Scientist: What is the target, and where does the binder sit on it?

Colleague: It is the flagellar biosynthesis protein FlgN from Pseudomonadaceae. The binder, a nanobody of 124 residues, sits on a helical surface where glutamates and glutamines lie alongside hydrophobic side chains. Every structure here is modelled, and every verdict on binding is a prediction from it, not a measurement.

Scientist: The target sequence is: MHSTTLLELFSDDIRTAEQLLELIESEFQALTERDLTQLQEILGKKQPLLALLDQHAKARSQILTNLNLGTSREGLKALADTVPEGQQLLEQGDQLNALLEQCRTGNERNGRLIRTSQKSTSAMLNLLHGSDTPNLYDKRGSTLRVSQQRPLDQA

The starting nanobody is: DVQLVESGGGLVQPGGSLRLSCAASGFTFSDYSMGWFRQAPGKEREFIGAILKTSGLTTYAVSEKGRFTISRDNSKNTLYLQMNSLRPEDTAVYYCAAQKGPGGYFREENVDYWGQGTLVTVSS

Folding the sequences together gives this model.
Amino acid sequence: MHSTTLLELFSDDIRTAEQLLELIESEFQALTERDLTQLQEILGKKQPLLALLDQHAKARSQILTNLNLGTSREGLKALADTVPEGQQLLEQGDQLNALLEQCRTGNERNGRLIRTSQKSTSAMLNLLHGSDTPNLYDKRGSTLRVSQQRPLDQA
Amino acid sequence: DVQLVESGGGLVQPGGSLRLSCAASGFTFSDYSMGWFRQAPGKEREFIGAILKTSGLTTYAVSEKGRFTISRDNSKNTLYLQMNSLRPEDTAVYYCAAQKGPGGYFREENVDYWGQGTLVTVSS
């Protein structure tokens, strides 16, 4: 039955999204702790979960399309109105969407933290290596441009 | 009645290994992230590491990288701590902890259940 297959896909993905949310929260803590080894491990665990969620979303869309229904909540509701499991389908779909929204929110928060850390590191390096203005030391003839990619001239 | 009972502590020489166990009862073990703390004489209790309930991710305090391994067996309601290359500064009471809330870096205020502890002494 198509409705039974959809229920299994939703149930599997609710469990997968819960794992993903836990990893996203742990990623936030690892970013705060600057634990690079942990971040690497978390990335490795997140990738297969993301792939599975994508695969199952495509499978659910294909089922609805094969039934000549839209792939949105409206299409799911149209199917749900024709089967005894319809209320369960809608409830599980709503539960999965809520979990995925929490994952998106956490991932955006973590992305902002990563970008903020990169900016702070760059600002610290620029402060320490303010001599990347080699033009302050250069020249007598203003002719030699060192392609200075070297923070090392802080000596 | 919730119980966390640690075992496997004892006296060991420097460089040795120990495996601690924590047997859990009175709650649904798989609903909790599980972790280890230790308290050396005269010091505050410190976080060692944890294993998360849903993903199985392990998290370790930065100071303990590479010597300790945490695992769990949900079919036996048991948490493990494998400690290798032990040093005298590892002498402490080791506590099992259960936390239902999120996060792999446990804080004492968020721990729901504590064990009574098992003493590990590392001494020549």

How do the two meet?

Colleague: Mostly through the binder's CDR2 and CDR3 loops. Numbering runs sequentially along each chain, with no antibody scheme. CDR2 covers the target around E22 and L23 and reaches from Q38 to K45, while CDR3 meets Q29, E33 and D35. The binder's framework residue K65 also forms a salt bridge with target D35. Each trial is compared with the parent, meaning the best design so far.

Scientist: What does L52R, in the binder's CDR2, do to the strength of the complex?

Colleague: It is predicted to weaken it greatly. The parent's leucine rests against target E22, whereas the arginine variant cannot be placed reliably on the target. A positive charge beside a glutamate looks attractive, but glutamate also has a nonpolar stem, and this position may need to cover that stem. The parent keeps L52.

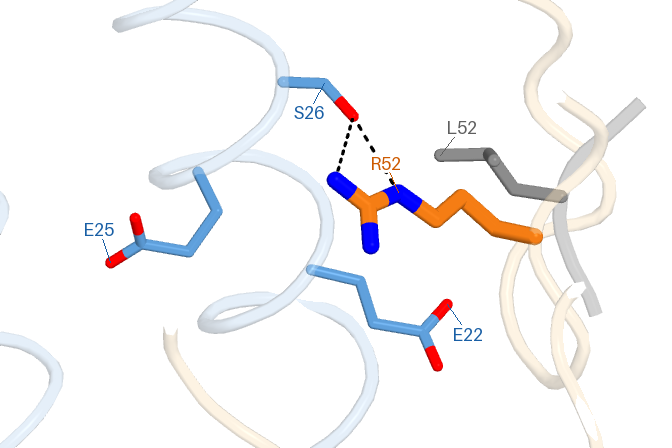
Binder substitution L52R, with the old side chain in gray, the new one in orange and target E22, E25 and S26 in blue. Here and below, any dashes link polar atoms that lie close in one sampled model; only those that persist from model to model count as bonds in the text.

Scientist: Should K53H, at the next CDR2 position, be avoided?

Colleague: No, it boosts predicted binding, and the variant becomes the parent. Lysine and histidine both only graze target E22, so the visible differences lie in CDR3. Binder G104 moves its backbone hydrogen bond from target Q29 to S26, binder Y105 loses its backbone bond to Q29, and binder R107 gains a hydrogen bond to Q29. The benefit may therefore be indirect, arising from how the loops settle.

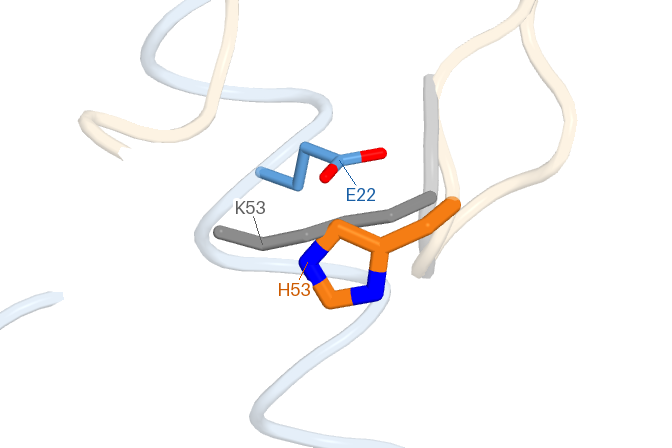
Binder substitution K53H beside target E22.

Scientist: For binding to the target, is the T54L variant an upgrade or a downgrade?

Colleague: A predicted upgrade, and it is carried forward. Threonine at this CDR2 position lies against target E18, Q19 and E22, and bonds to E22 through both backbone and side chain. Leucine gives up the side-chain hydrogen bond but keeps the rest. Its larger nonpolar surface plausibly covers the stems of those residues well enough to outweigh the loss.

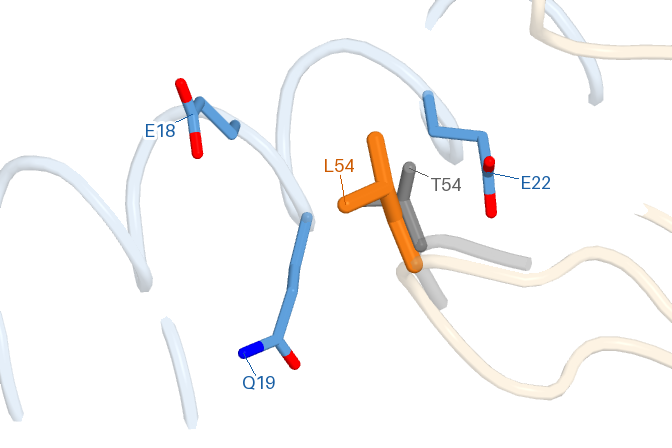
Binder substitution T54L with target E18, Q19 and E22.

Scientist: Would you expect L57Q, further along CDR2, to help this binder engage the target?

Colleague: No, it is expected to hinder engagement severely, so L57 stays. Leucine nestles among target L23, E41, I42 and K45, where two hydrophobic side chains and the stems of two charged ones form a greasy patch. With glutamine, no dependable bound arrangement emerges. A polar amide is probably a poor match, since burying it costs its bonds to water.

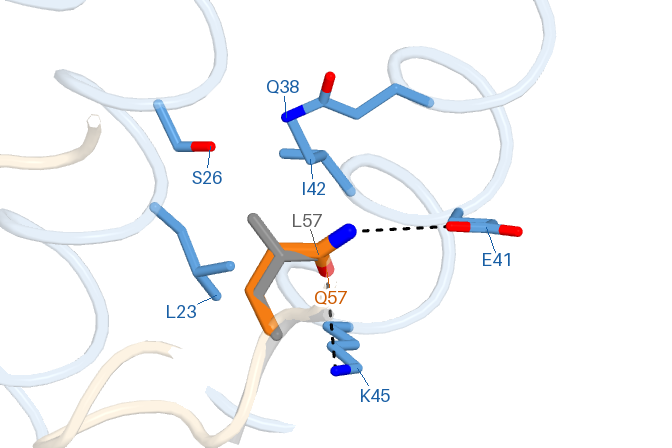
Binder substitution L57Q among target L23, S26, Q38, E41, I42 and K45.

Scientist: If S55G were made in CDR2, would binding to the target suffer?

Colleague: Yes, predicted binding would suffer badly, and the parent keeps S55. Serine touches target L23 and makes both backbone and side-chain hydrogen bonds to target E22. The glycine variant's position on the target is too uncertain to describe. Glycine removes the hydroxyl and frees the backbone, so it may both lose an anchor and loosen the loop.

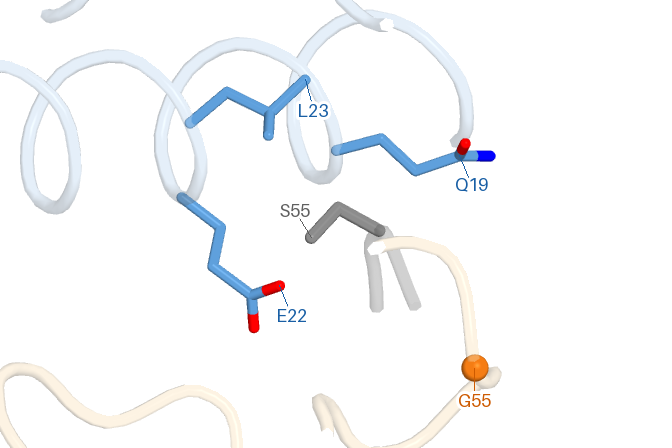
Binder substitution S55G, with the variant laid onto the parent's pose, near target Q19, E22 and L23.

Scientist: Does L54F make the binder–target association less stable?

Colleague: Yes, the modelled association becomes far less stable, so L54 remains. Phenylalanine meets the same target residues as leucine, E18, Q19 and E22, and retains the backbone hydrogen bond to E22. The contacts alone do not explain the drop. Since leucine outranks both threonine and phenylalanine, the spot may suit a medium aliphatic side chain better than a small polar one or a rigid ring.

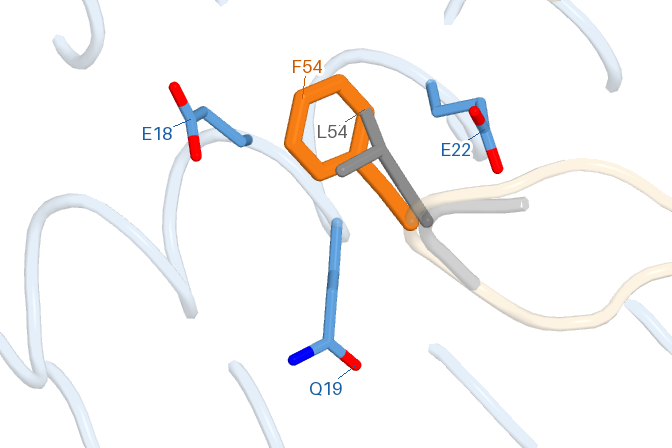
Binder substitution L54F with target E18, Q19 and E22.

Scientist: What does F106G, in CDR3, do to the strength of the complex?

Colleague: It weakens it sharply in the prediction, and F106 is retained. Neither residue has a lasting contact with the target, but the neighbours change: binder G104 loses its backbone hydrogen bond to target S26, and binder Y105 gains one to target Q29. My inference is that the phenylalanine supports the shape of CDR3 from within the nanobody, which a flexible glycine cannot do.

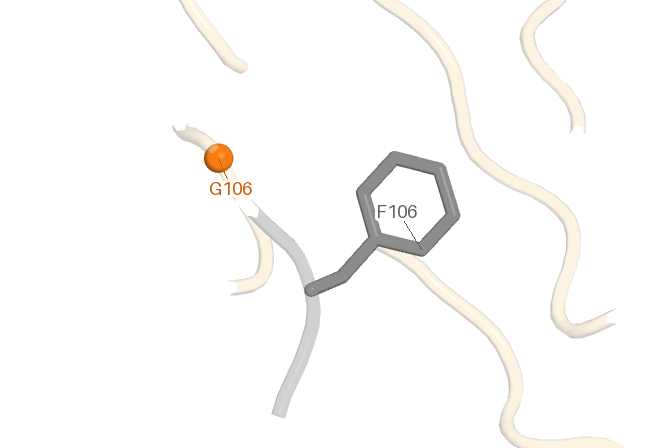
Binder substitution F106G, with the parent laid onto the new pose and no target residue close enough to be drawn.

Scientist: Should L57H be avoided?

Colleague: Yes, predicted binding drops, and the parent is unchanged. Histidine keeps leucine's contacts with target L23, I42 and K45, loses the one with E41, and adds hydrogen bonds to Q38 and K45. Those bonds apparently do not repay the loss of leucine's nonpolar fit. Together with the glutamine result, this suggests that the patch prefers a hydrophobic partner.

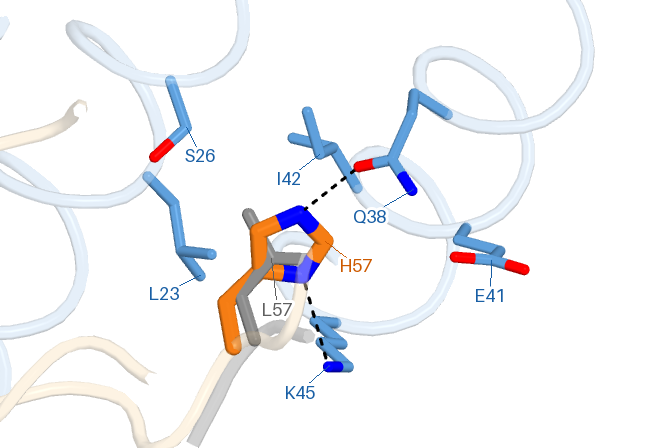
Binder substitution L57H among target L23, S26, Q38, E41, I42 and K45.

Scientist: Is the L52A variant an upgrade or a downgrade for binding?

Colleague: A computed downgrade, so it is set aside. Alanine still touches target E22, as leucine does, but offers less surface, which may be the cost. CDR3 also adjusts. Binder G104 loses its backbone hydrogen bond to target S26, while binder Y105 gains a backbone bond to target Q29, contact with E33 and a hydrogen bond to D35. Added contacts, then, need not mean a better design.

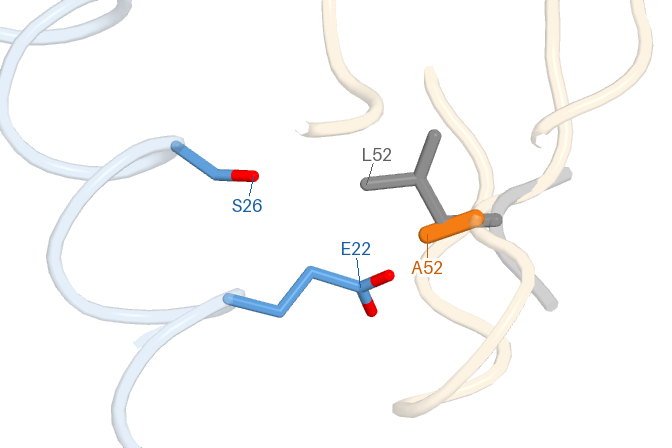
Binder substitution L52A beside target E22 and S26.

Scientist: Would you expect S55V to help the binder engage the target?

Colleague: No, it is predicted to hinder engagement, and serine stays. Valine preserves the backbone hydrogen bond to target E22 and the contact with L23, and it also reaches Q19. However, it has no hydroxyl for serine's side-chain bond to E22, and binder L57 loses touch with target L23. As with glycine, the missing hydroxyl is a likely contributor.

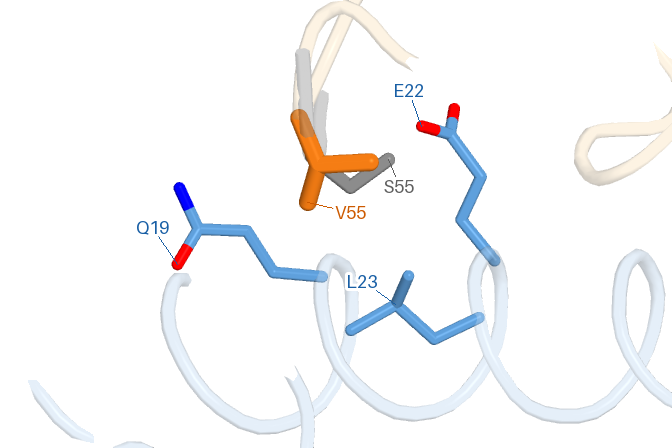
Binder substitution S55V with target Q19, E22 and L23.

Scientist: If R107N were made in CDR3, would binding suffer?

Colleague: Yes, modelled binding would suffer, so the parent keeps R107. Arginine donates a hydrogen bond to target Q29, whereas asparagine makes no persistent contact with the target. Asparagine can form hydrogen bonds too, but it is much shorter and probably cannot span the gap.

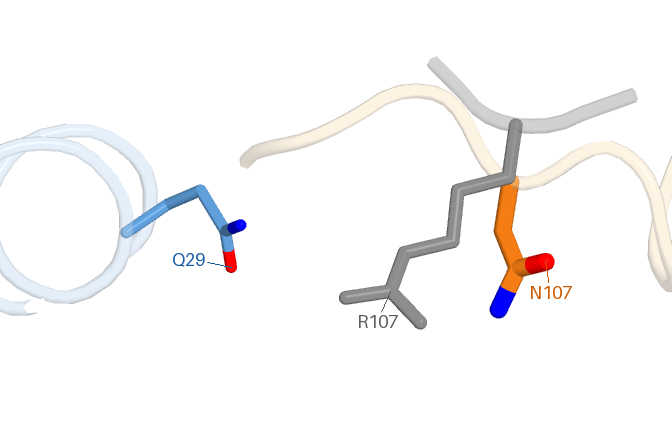
Binder substitution R107N near target Q29.

Scientist: Does S55T make the association less stable?

Colleague: No, predicted stability is about the same, and the parent stays as it is. Threonine keeps serine's backbone and side-chain hydrogen bonds to target E22 and its contact with L23. It also touches target Q19, to which binder L54 gains a backbone bond. Threonine resembles valine in shape but carries a hydroxyl, so the comparison points to that group as the feature that matters.

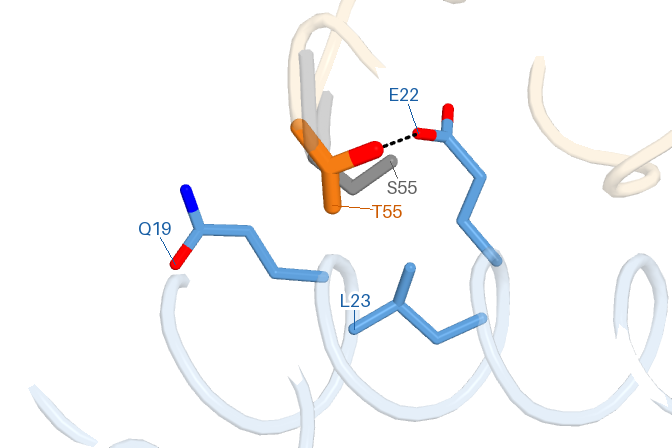
Binder substitution S55T with target Q19, E22 and L23.

Scientist: What does L52F do to the strength of the complex?

Colleague: It is predicted to strengthen it, and this variant becomes the parent. Phenylalanine leans against target E22 just as leucine does, so no new partner accounts for the gain. A broad ring may simply cover the glutamate's stem more fully. That reading fits the other substitutions here, with small alanine falling below leucine and charged arginine far below.

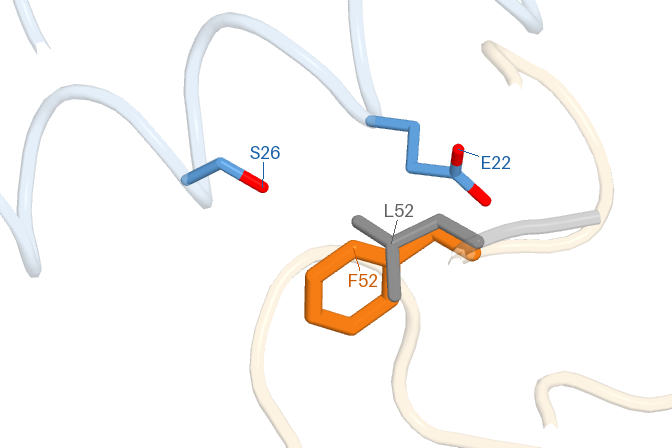
Binder substitution L52F beside target E22 and S26.

Scientist: Should S33T, in the binder's CDR1, be avoided?

Colleague: Yes, predicted binding drops steeply, and S33 is kept. Serine only brushes target E22, yet the threonine variant has no trustworthy placement on the target. So faint a contact does not explain so large an effect. The added methyl group might crowd the neighbouring loops, but that is conjecture.

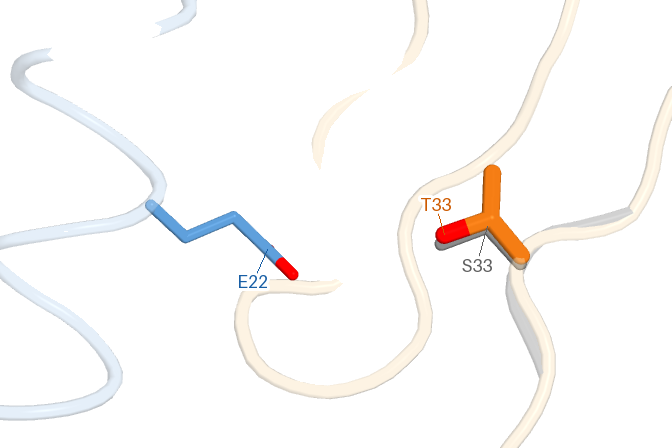
Binder substitution S33T, with the variant laid onto the parent's pose, near target E22.

Scientist: For binding to the target, is R107H an upgrade or a downgrade?

Colleague: A predicted downgrade, so arginine remains. Its hydrogen bond to target Q29 disappears, and histidine finds no stable contact in exchange. Like asparagine, histidine is polar but shorter than arginine, which again suggests that reach matters, although the loss of positive charge could also contribute.

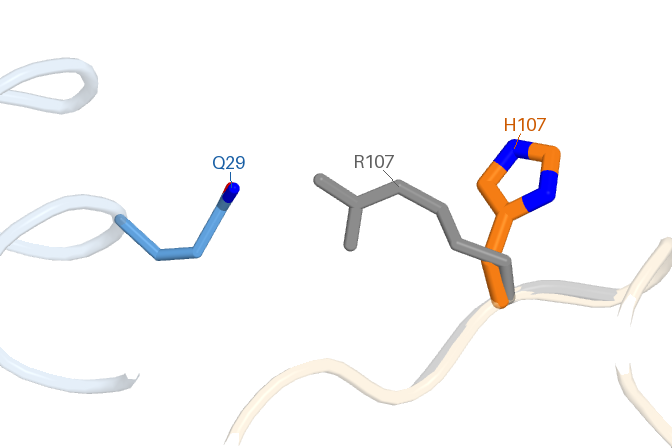
Binder substitution R107H near target Q29.

Scientist: Which design ranks highest overall?

Colleague: The one carrying L52F+K53H+T54L. Its predicted binding is far better than that of the starting design, and its interface is modelled with confidence. Its sequence is: DVQLVESGGGLVQPGGSLRLSCAASGFTFSDYSMGWFRQAPGKEREFIGAIFHLSGLTTYAVSEKGRFTISRDNSKNTLYLQMNSLRPEDTAVYYCAAQKGPGGYFREENVDYWGQGTLVTVSS

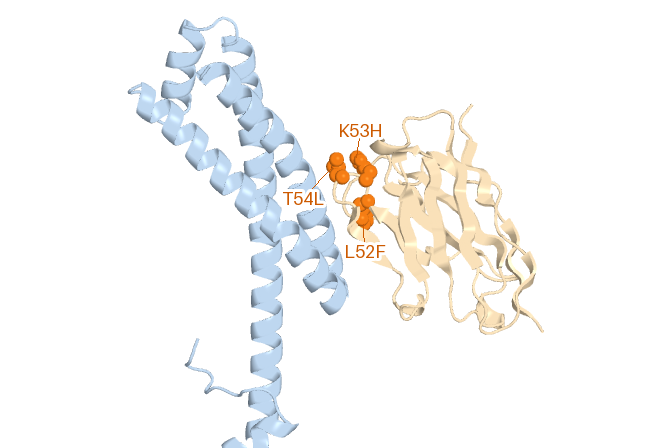
The whole final complex, with the target in pale blue, the binder in pale orange and the side chains changed by L52F+K53H+T54L as orange spheres.

Scientist: So what does this target want from a binder?

Colleague: The predictions favor a CDR2 that surrounds a polar anchor with nonpolar side chains. The anchor is a small hydroxyl residue at binder position 55, serine or threonine, bonded to target E22. Around it, they favor phenylalanine at 52 against E22, leucine at 54 across E18, Q19 and E22, and leucine at 57 in the target patch of L23, E41, I42 and K45. Binder T58 and T59 add hydrogen bonds to target Q38, though no trial varies them.

In CDR3, the favored arrangement has the binder's G104 backbone bonded to target S26, with Y105 and the long R107 side chain engaging target Q29. Binder H53, S33 and F106 are also preferred despite little or no direct contact, perhaps because they position the loops.

The predictions count against arginine or alanine at binder position 52, phenylalanine at 54, losing the hydroxyl at 55, polar replacements at 57 and shorter side chains at 107, as well as threonine at 33 and glycine at 106.